# A nanobody against a PIN domain-containing protein

Our nanobody covers a mixed surface on a PIN domain-containing protein from Maricaulaceae: greasy and aromatic side chains from helices, polar loops beside them, and a cluster of acids.

Target sequence: MRLLCDTHSYVWYVTEDSSLSPAARAAIDAGDPVVSLATVWEIAIKVGSKNPPIMASVLERIRSKGLADGFALAGIGMEDVVLAGLMPLHHRDPFDRLLIAQAKNGEMPIVSSDRAFDAYGVERIW

Starting nanobody: DVQLVESGGGSVQAGGSLRLSCAASGKLSRSYAMGWFRQAPGKEREGVAAGDTFFGDTYYADSVKGRFTVSLDNAENTVYLQMNSLKPEDTALYYCAAAQSLRSGRLLEGNYKYWGQGTQVTVSS

The two are predicted to dock like this:
């Protein structure tokens, strides 16, 4: 089953960070994990601004080795962008709204610790 | 298990400055948030400022923007709050708090797992 990882979940998975819940890690290991171009773009933005060590290390990995094994990259479609722009502002972060739109249009659950996603009717794994 | 120890509280005249610090002992994950909350007598505890190691961002309550600066020292697992241009309204018990990194609600106390005992800040006119 395809599952879309939010930025926290992807970074925590590839860095083996214990902040990723055991259930989320098990779901990623057993499923077909997906990371969005929106997440890659957000990581690059944070490196370009504050350059936090964890984001810097993940971007370097992506640039040198690609995504982690088993991860597929999701591009961003017109229907994703339009839905993200029109959805209610329960979650103010535009990157997260775009991920929600991609999950809804792709009919896949989101791996995320953020309960604010529940207001949009997406299935959330955590 | 994580313990938080605040220091730096005290009394100052209005217009003065104080610097609070909070050291975490124990094991925080590499991606964490630390923040400052305050409670004045007879009022609810409110978020003041917070920082995050995952995104590198900082957040401030409107009442303190431009006067307070939060910073994180990842090497020491320590958060600081530089408080400038203090007003009598800033008088409160200031608590340090920590949680795993958050996308939203960084000034909401319900999102924080670990709490310090608090340090008193008193600003006289």
């Amino acid at each position: 089953m395809r599952l879309l990882c939010d930025t926290h979940s992807y970074v925590w998975y590839v860095t083996e960070d214990s902040s990723l819940s055991p259930a989320a890690r098990a779901a990623i290991d057993a499923g077909d994990p997906v990371v969005s171009l929106a997440t890659v773009w957000e990581i690059a933005i944070k490196v370009g601004s504050k350059n936090p060590p964890i984001m810097a290390s993940v971007l370097e990995r992506i640039r040198s080795k690609g995504l982690a094994d088993g991860f597929a990259l999701a591009g961003i479609g017109m229907e994703d962008v339009v839905l993200a722009g029109l959805m209610p502002l329960h979650h103010r972060d535009p990157f997260d709204r775009l991920l929600i739109a991609q999950a809804k249009n792709g009919e896949m659950p989101i791996v995320s610790s953020d309960r604010a996603f529940d207001a949009y009717g997406v299935e959330r794994i955590w | 298990d994580v313990q938080l120890v605040e220091s730096g509280g005290g009394s100052v005249q209005a217009g003065g400055s104080l610097r609070l610090s909070c050291a975490a002992s124990g094991k925080l994950s590499r991606s964490y948030a630390m923040g400052w909350f305050r409670q004045a007598p007879g009022k609810e505890r409110e978020g003041v400022a917070a920082g995050d190691t995952f995104f590198g961002d900082t957040y401030y309550a409107d009442s303190v923007k431009g006067r307070f600066t939060v910073s994180l020292d990842n090497a020491e697992n320590t958060v600081y709050l530089q408080m400038n241009s203090l007003k009598p309204e800033d008088t409160a018990l200031y608590y340090c708090a920590a949680a795993q990194s958050l996308r939203s609600g960084r000034l909401l106390e319900g999102n924080y797992k670990y709490w310090g005992q608090g340090t008193q800040v008193t600003v006289s006119s």

Every structure and binding outcome here is a model's prediction, with nothing measured. Numbering runs sequentially along each chain, not by an antibody scheme.

Let's look at the starting pose. In CDR1, S29 hydrogen-bonds to target S19, and S31 to target W12 and D17. In CDR2, F54 and F55 cover a patch around target H8 and M55, while D57 pairs with target K46. In CDR3, S101 hydrogen-bonds to target H8, and R103 reaches the acids.

Every swap is on the binder. Each design is built on and compared with the baseline, our best sequence so far.

## S29A/F54W

With S29A/F54W, predicted affinity falls. A29 lacks the hydroxyl that bonded to target S19, and tryptophan puts a larger ring where F54 sat against target T7, H8, V11, I54 and M55. No reliable pose emerges, so crowding is only a guess.

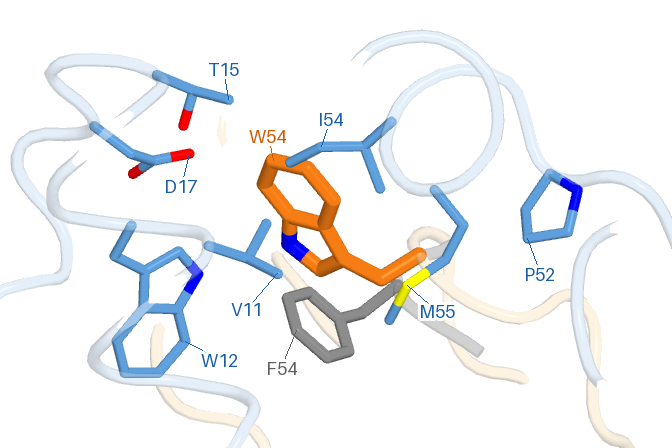
F54W overlaid on the baseline pose near target V11, W12 and M55, with the old side chain gray, the new one orange and target residues blue. In every panel, a dashed line is a polar contact in that particular model; the text goes by what most predictions agree on, which may be fewer bonds.

## S31M/G56V

S31M/G56V is a poorer predicted binder, with no dependable pose. Methionine cannot reproduce serine's hydrogen bonds to target W12 and D17. Valine restricts the CDR2 backbone where glycine just brushed target K50 and P52. Either could be responsible.

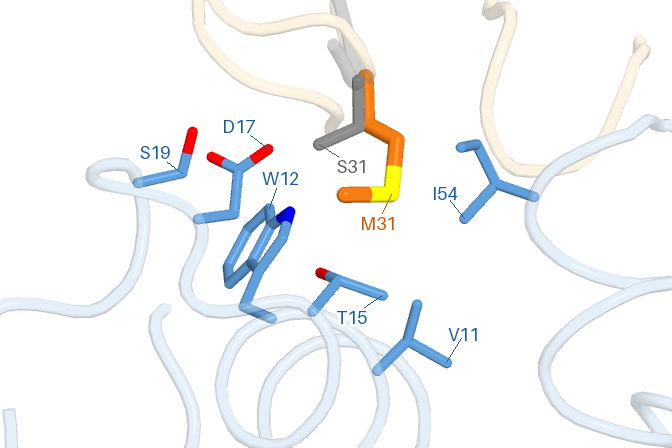
S31M with target W12, D17 and S19.

## S29A/S31R

For S29A/S31R, the predicted effect is negative. You might expect arginine to suit target D17, but the model cannot place this nanobody confidently. Both serine hydroxyls are gone, and a long side chain may not fit where S31 did.

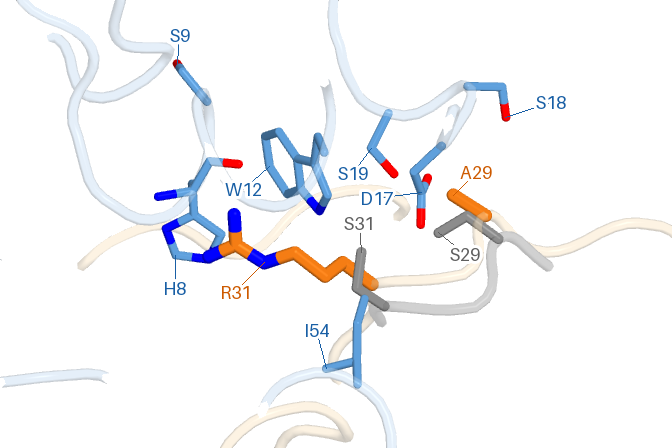
S29A/S31R overlaid on the baseline pose near target W12, D17 and S19.

## F54Y/S101A

Predicted affinity falls with F54Y/S101A, and the pose is uncertain. Tyrosine brings a hydroxyl into a largely greasy patch, while alanine gives up the hydrogen bond to target H8. We cannot separate the two.

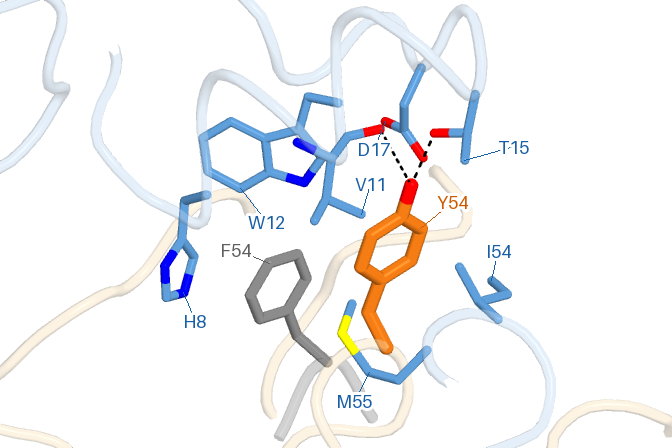
F54Y with target H8, V11 and M55.

## F54L/S104I

F54L/S104I gives a poorer predicted binder, without a trustworthy pose. Leucine stays hydrophobic but loses the flat ring. Isoleucine puts a greasy group where serine skimmed target H91 and D114, plausibly a poor match for polar neighbors.

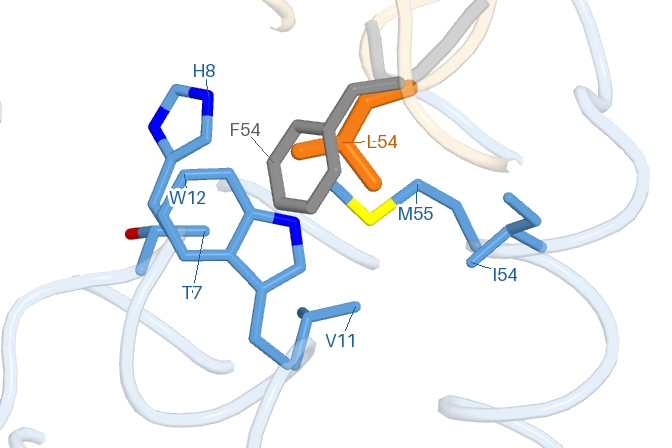
F54L with target H8, V11 and M55.

## R30K/Q100R

With R30K/Q100R, predicted affinity rises. R30 only grazed target T15 and D17; K30 hydrogen-bonds to the T15 backbone and uses its own backbone to bond to D17. In CDR3, R100 rests against target W12 and S19, which glutamine hardly reached.

Binder S31 also gains a backbone bond to target D17, though binder F54 loses contact with target I54. The firmer hold around W12 and D17 probably outweighs that loss. Both swaps enter the baseline.

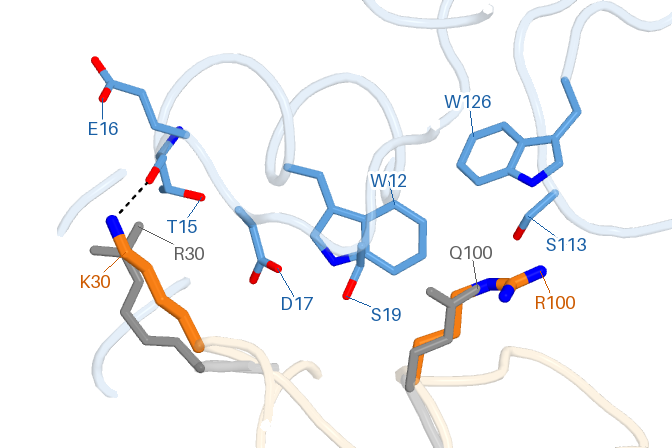
R30K/Q100R with target W12, T15, D17 and S19.

## S31Y/G56E

The predicted effect of S31Y/G56E is strongly negative. A bulky ring replaces the serine that bonded to target W12 and D17. Glutamate might seem to suit nearby target K50, but it costs glycine's flexibility, and no convincing pose shows such a pairing.

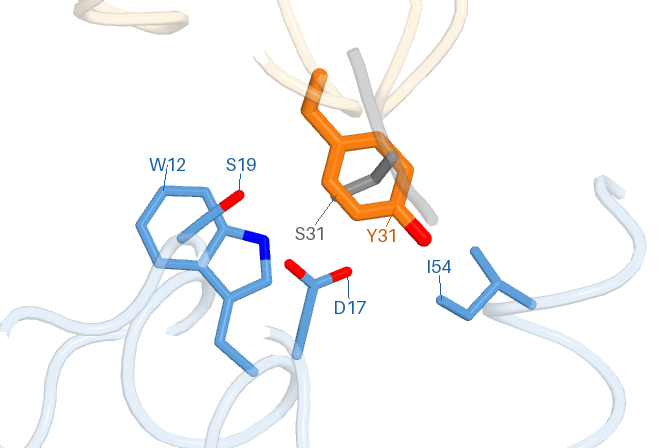
S31Y with target W12 and D17.

## S31V/F55A/S101Q

S31V/F55A/S101Q is a much poorer predicted binder, with no settled pose. Valine removes the hydroxyl at 31, alanine removes the ring lying against target H8, K46 and M55, and glutamine lengthens the side chain that bonded to H8. All three loops change, so the cause stays open.

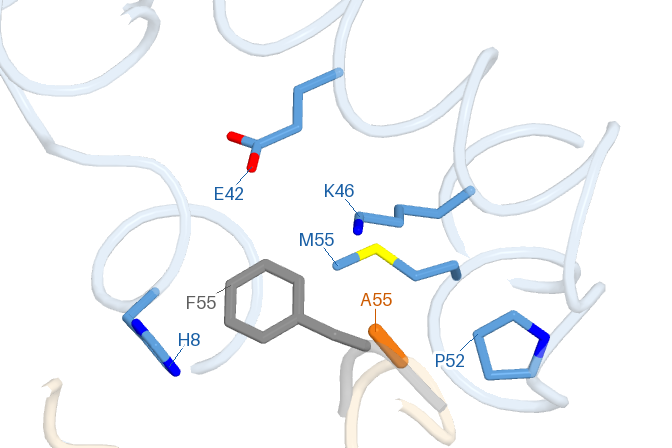
F55A overlaid on the baseline pose near target H8, K46 and M55.

## F55N/D57Y/R100N

Predicted affinity falls sharply with F55N/D57Y/R100N. We lose the ring at 55, the charge that paired with target K46, and the long side chain against target W12 and S19. The pose is too doubtful to show whether anything compensates.

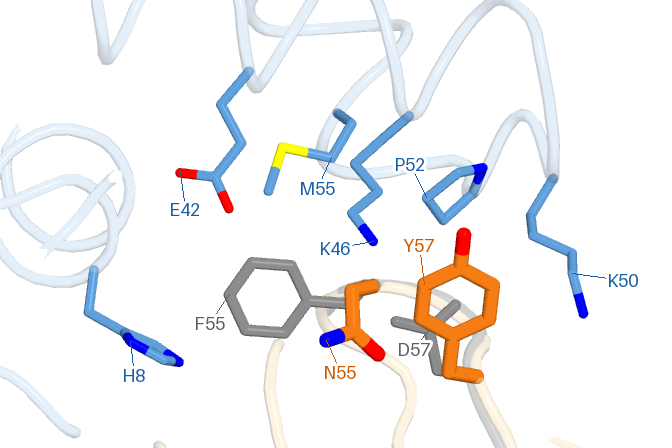
F55N/D57Y overlaid on the baseline pose near target H8, K46 and M55.

## F54Y/D57G

For F54Y/D57G, the predicted effect is strongly negative, and the placement unreliable. Tyrosine again adds polarity near target V11 and M55, while glycine abolishes the salt bridge to target K46. Both designs carrying F54Y do worse, although neither tests it alone.

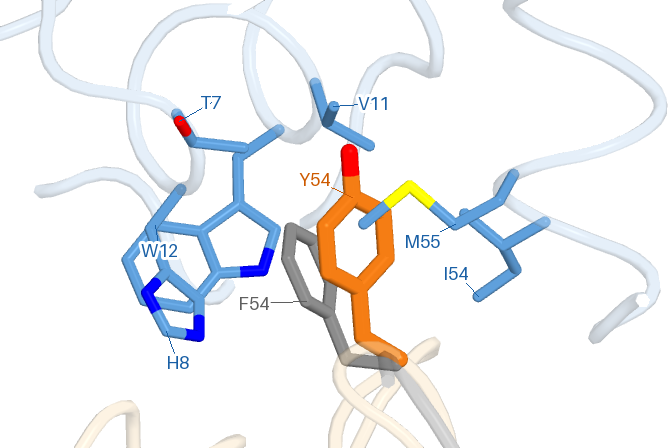
F54Y overlaid on the baseline pose near target H8, V11 and M55.

## S101P/S104N

S101P/S104N is a better predicted binder. Proline trades serine's hydrogen bond to target H8 for packing against target W12, so that bond is dispensable here. Its ring suits an aromatic surface and may stiffen CDR3.

Asparagine hydrogen-bonds to target H91 and D114, where serine only skimmed D114. Binder K30 also settles against target D17. We keep both swaps.

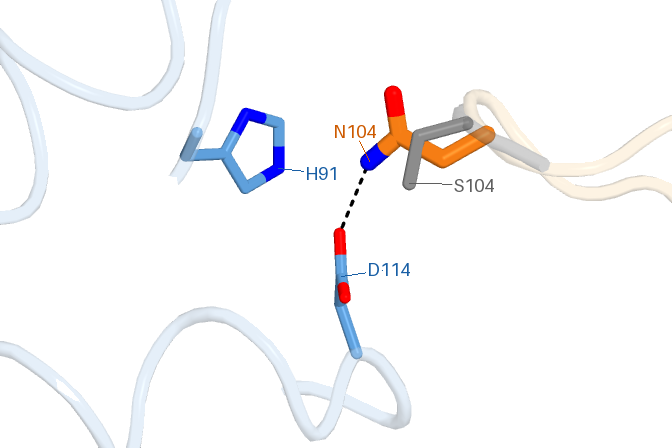
S104N with target H91 and D114.

## A99G/L102G/R106Q

The predicted effect of A99G/L102G/R106Q is positive. Positions 99 and 106 make no lasting target contact before or after. L102 brushed target H8 and S113, and glycine brushes only H8. Binder R103 even loses its packing against target D96.

The contacts don't explain the gain; perhaps the glycines let CDR3 bend more comfortably. All three swaps carry forward.

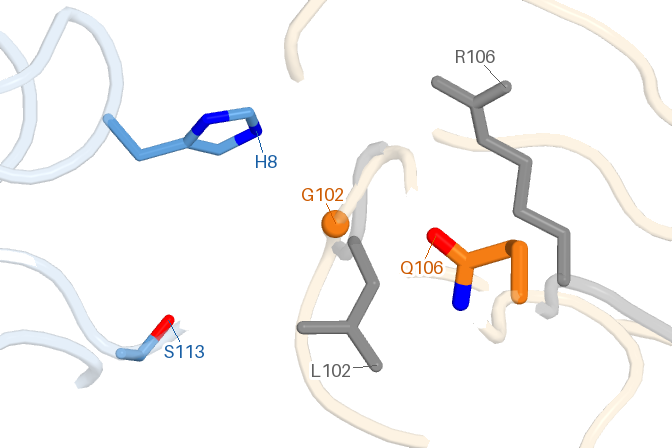
L102G/R106Q with target H8 and S113.

## A33I

With A33I alone, predicted affinity rises. Neither side chain at this CDR1 position holds steady contact with the target, yet binder R103 gains packing against target H91. The larger hydrophobic group may support the loops from within. I33 joins the baseline.

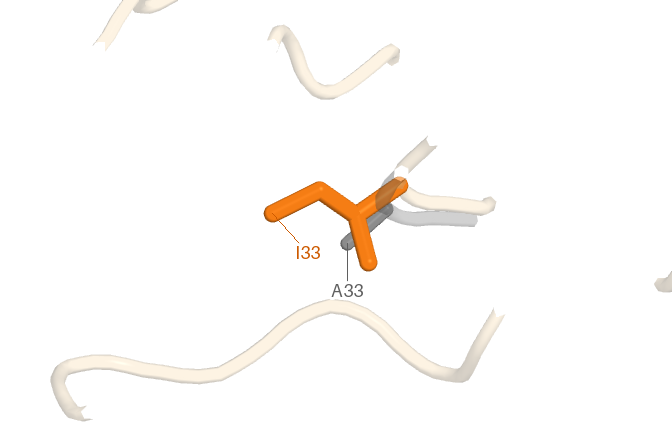
A33I, with no target residue close enough to draw.

## T58W/N104Y

T58W/N104Y makes a far poorer predicted binder. Tryptophan, like threonine, only grazes target K50. N104 sits just loosely by target H91 and D114 in this baseline, whereas tyrosine lies against target H91, R92 and D93 and hydrogen-bonds to the D93 backbone.

So extra contacts don't guarantee a gain, and they don't explain this loss. Tyrosine might disturb binder R103, which uses the same patch.

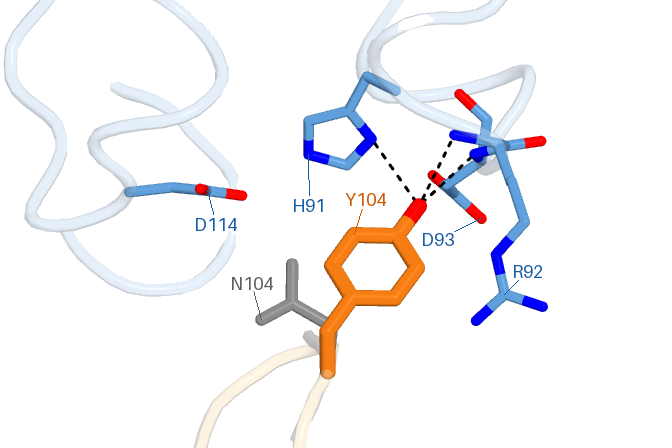
N104Y with target H91, R92, D93 and D114.

## S29G/S31V/T58A

Predicted affinity falls steeply with S29G/S31V/T58A, and no credible pose remains. S29 and T58 have only glancing contacts in the baseline, so suspicion rests on losing S31's side-chain bonds to target W12 and D17. That fits every replacement at 31, though none comes alone.

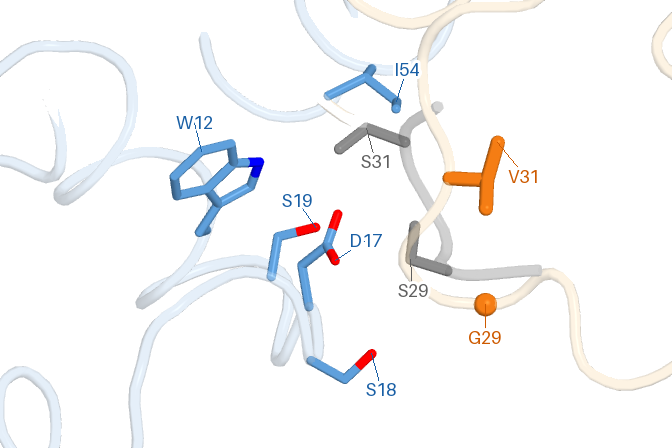
S29G/S31V overlaid on the baseline pose near target W12, D17 and S19.

## F54W/R103K

F54W/R103K has a large negative predicted effect, with the pose unresolved. Tryptophan again enlarges the ring against target H8, V11, W12 and M55. Lysine keeps the charge but lacks arginine's broad guanidinium group, which bridged target E42, D93 and D96. Either change could be costly.

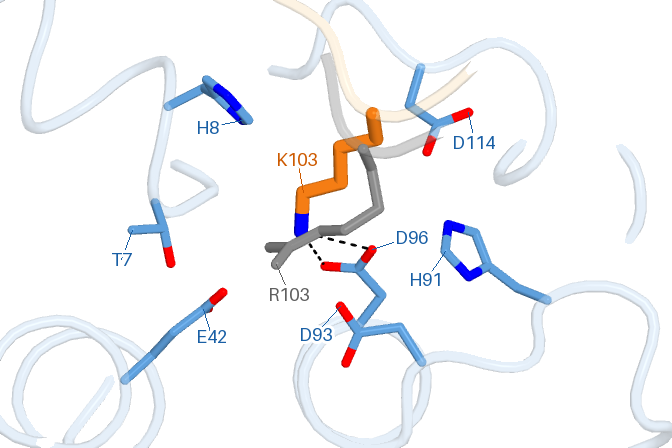
R103K with target E42, D93 and D96.

## What this target wants

The best design carries R30K/A33I/A99G/Q100R/S101P/L102G/S104N/R106Q. It is a far better predicted binder than the start, with moderate confidence in its modelled interface.

Final sequence: DVQLVESGGGSVQAGGSLRLSCAASGKLSKSYIMGWFRQAPGKEREGVAAGDTFFGDTYYADSVKGRFTVSLDNAENTVYLQMNSLKPEDTALYYCAAGRPGRNGQLLEGNYKYWGQGTQVTVSS

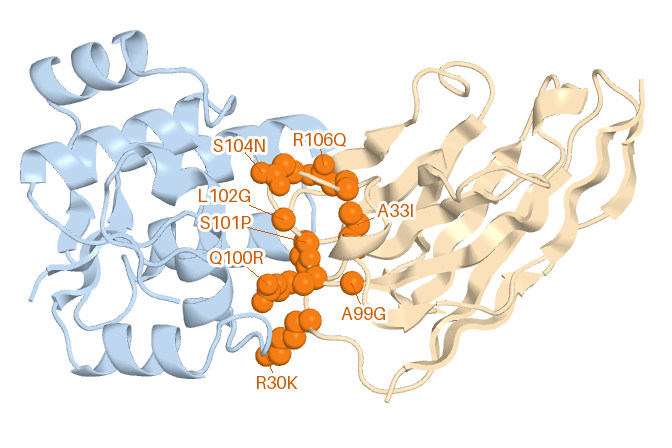
The final complex, with the target pale blue, the binder pale orange and side chains that differ from the start as orange spheres.

The predictions favor a binder that holds three areas. Around target W12, T15 and D17, they favor a small hydrogen-bonding serine at 31 and lysine at 30, with R100 and P101 against the tryptophan. Around target H8, V11 and M55, they favor phenylalanines at 54 and 55, flanked by an acid at 57 for target K46. At target E42, D93 and D96, they favor arginine at 103.

Behind those contacts, the predictions prefer isoleucine at 33, with glycines at 99 and 102 alongside Q106. They discourage larger side chains at 31, replacing either phenylalanine or G56, dropping D57's charge, and greasy or aromatic bulk at 104. Since only A33I is tested alone, the other preferences are inferences from combined swaps.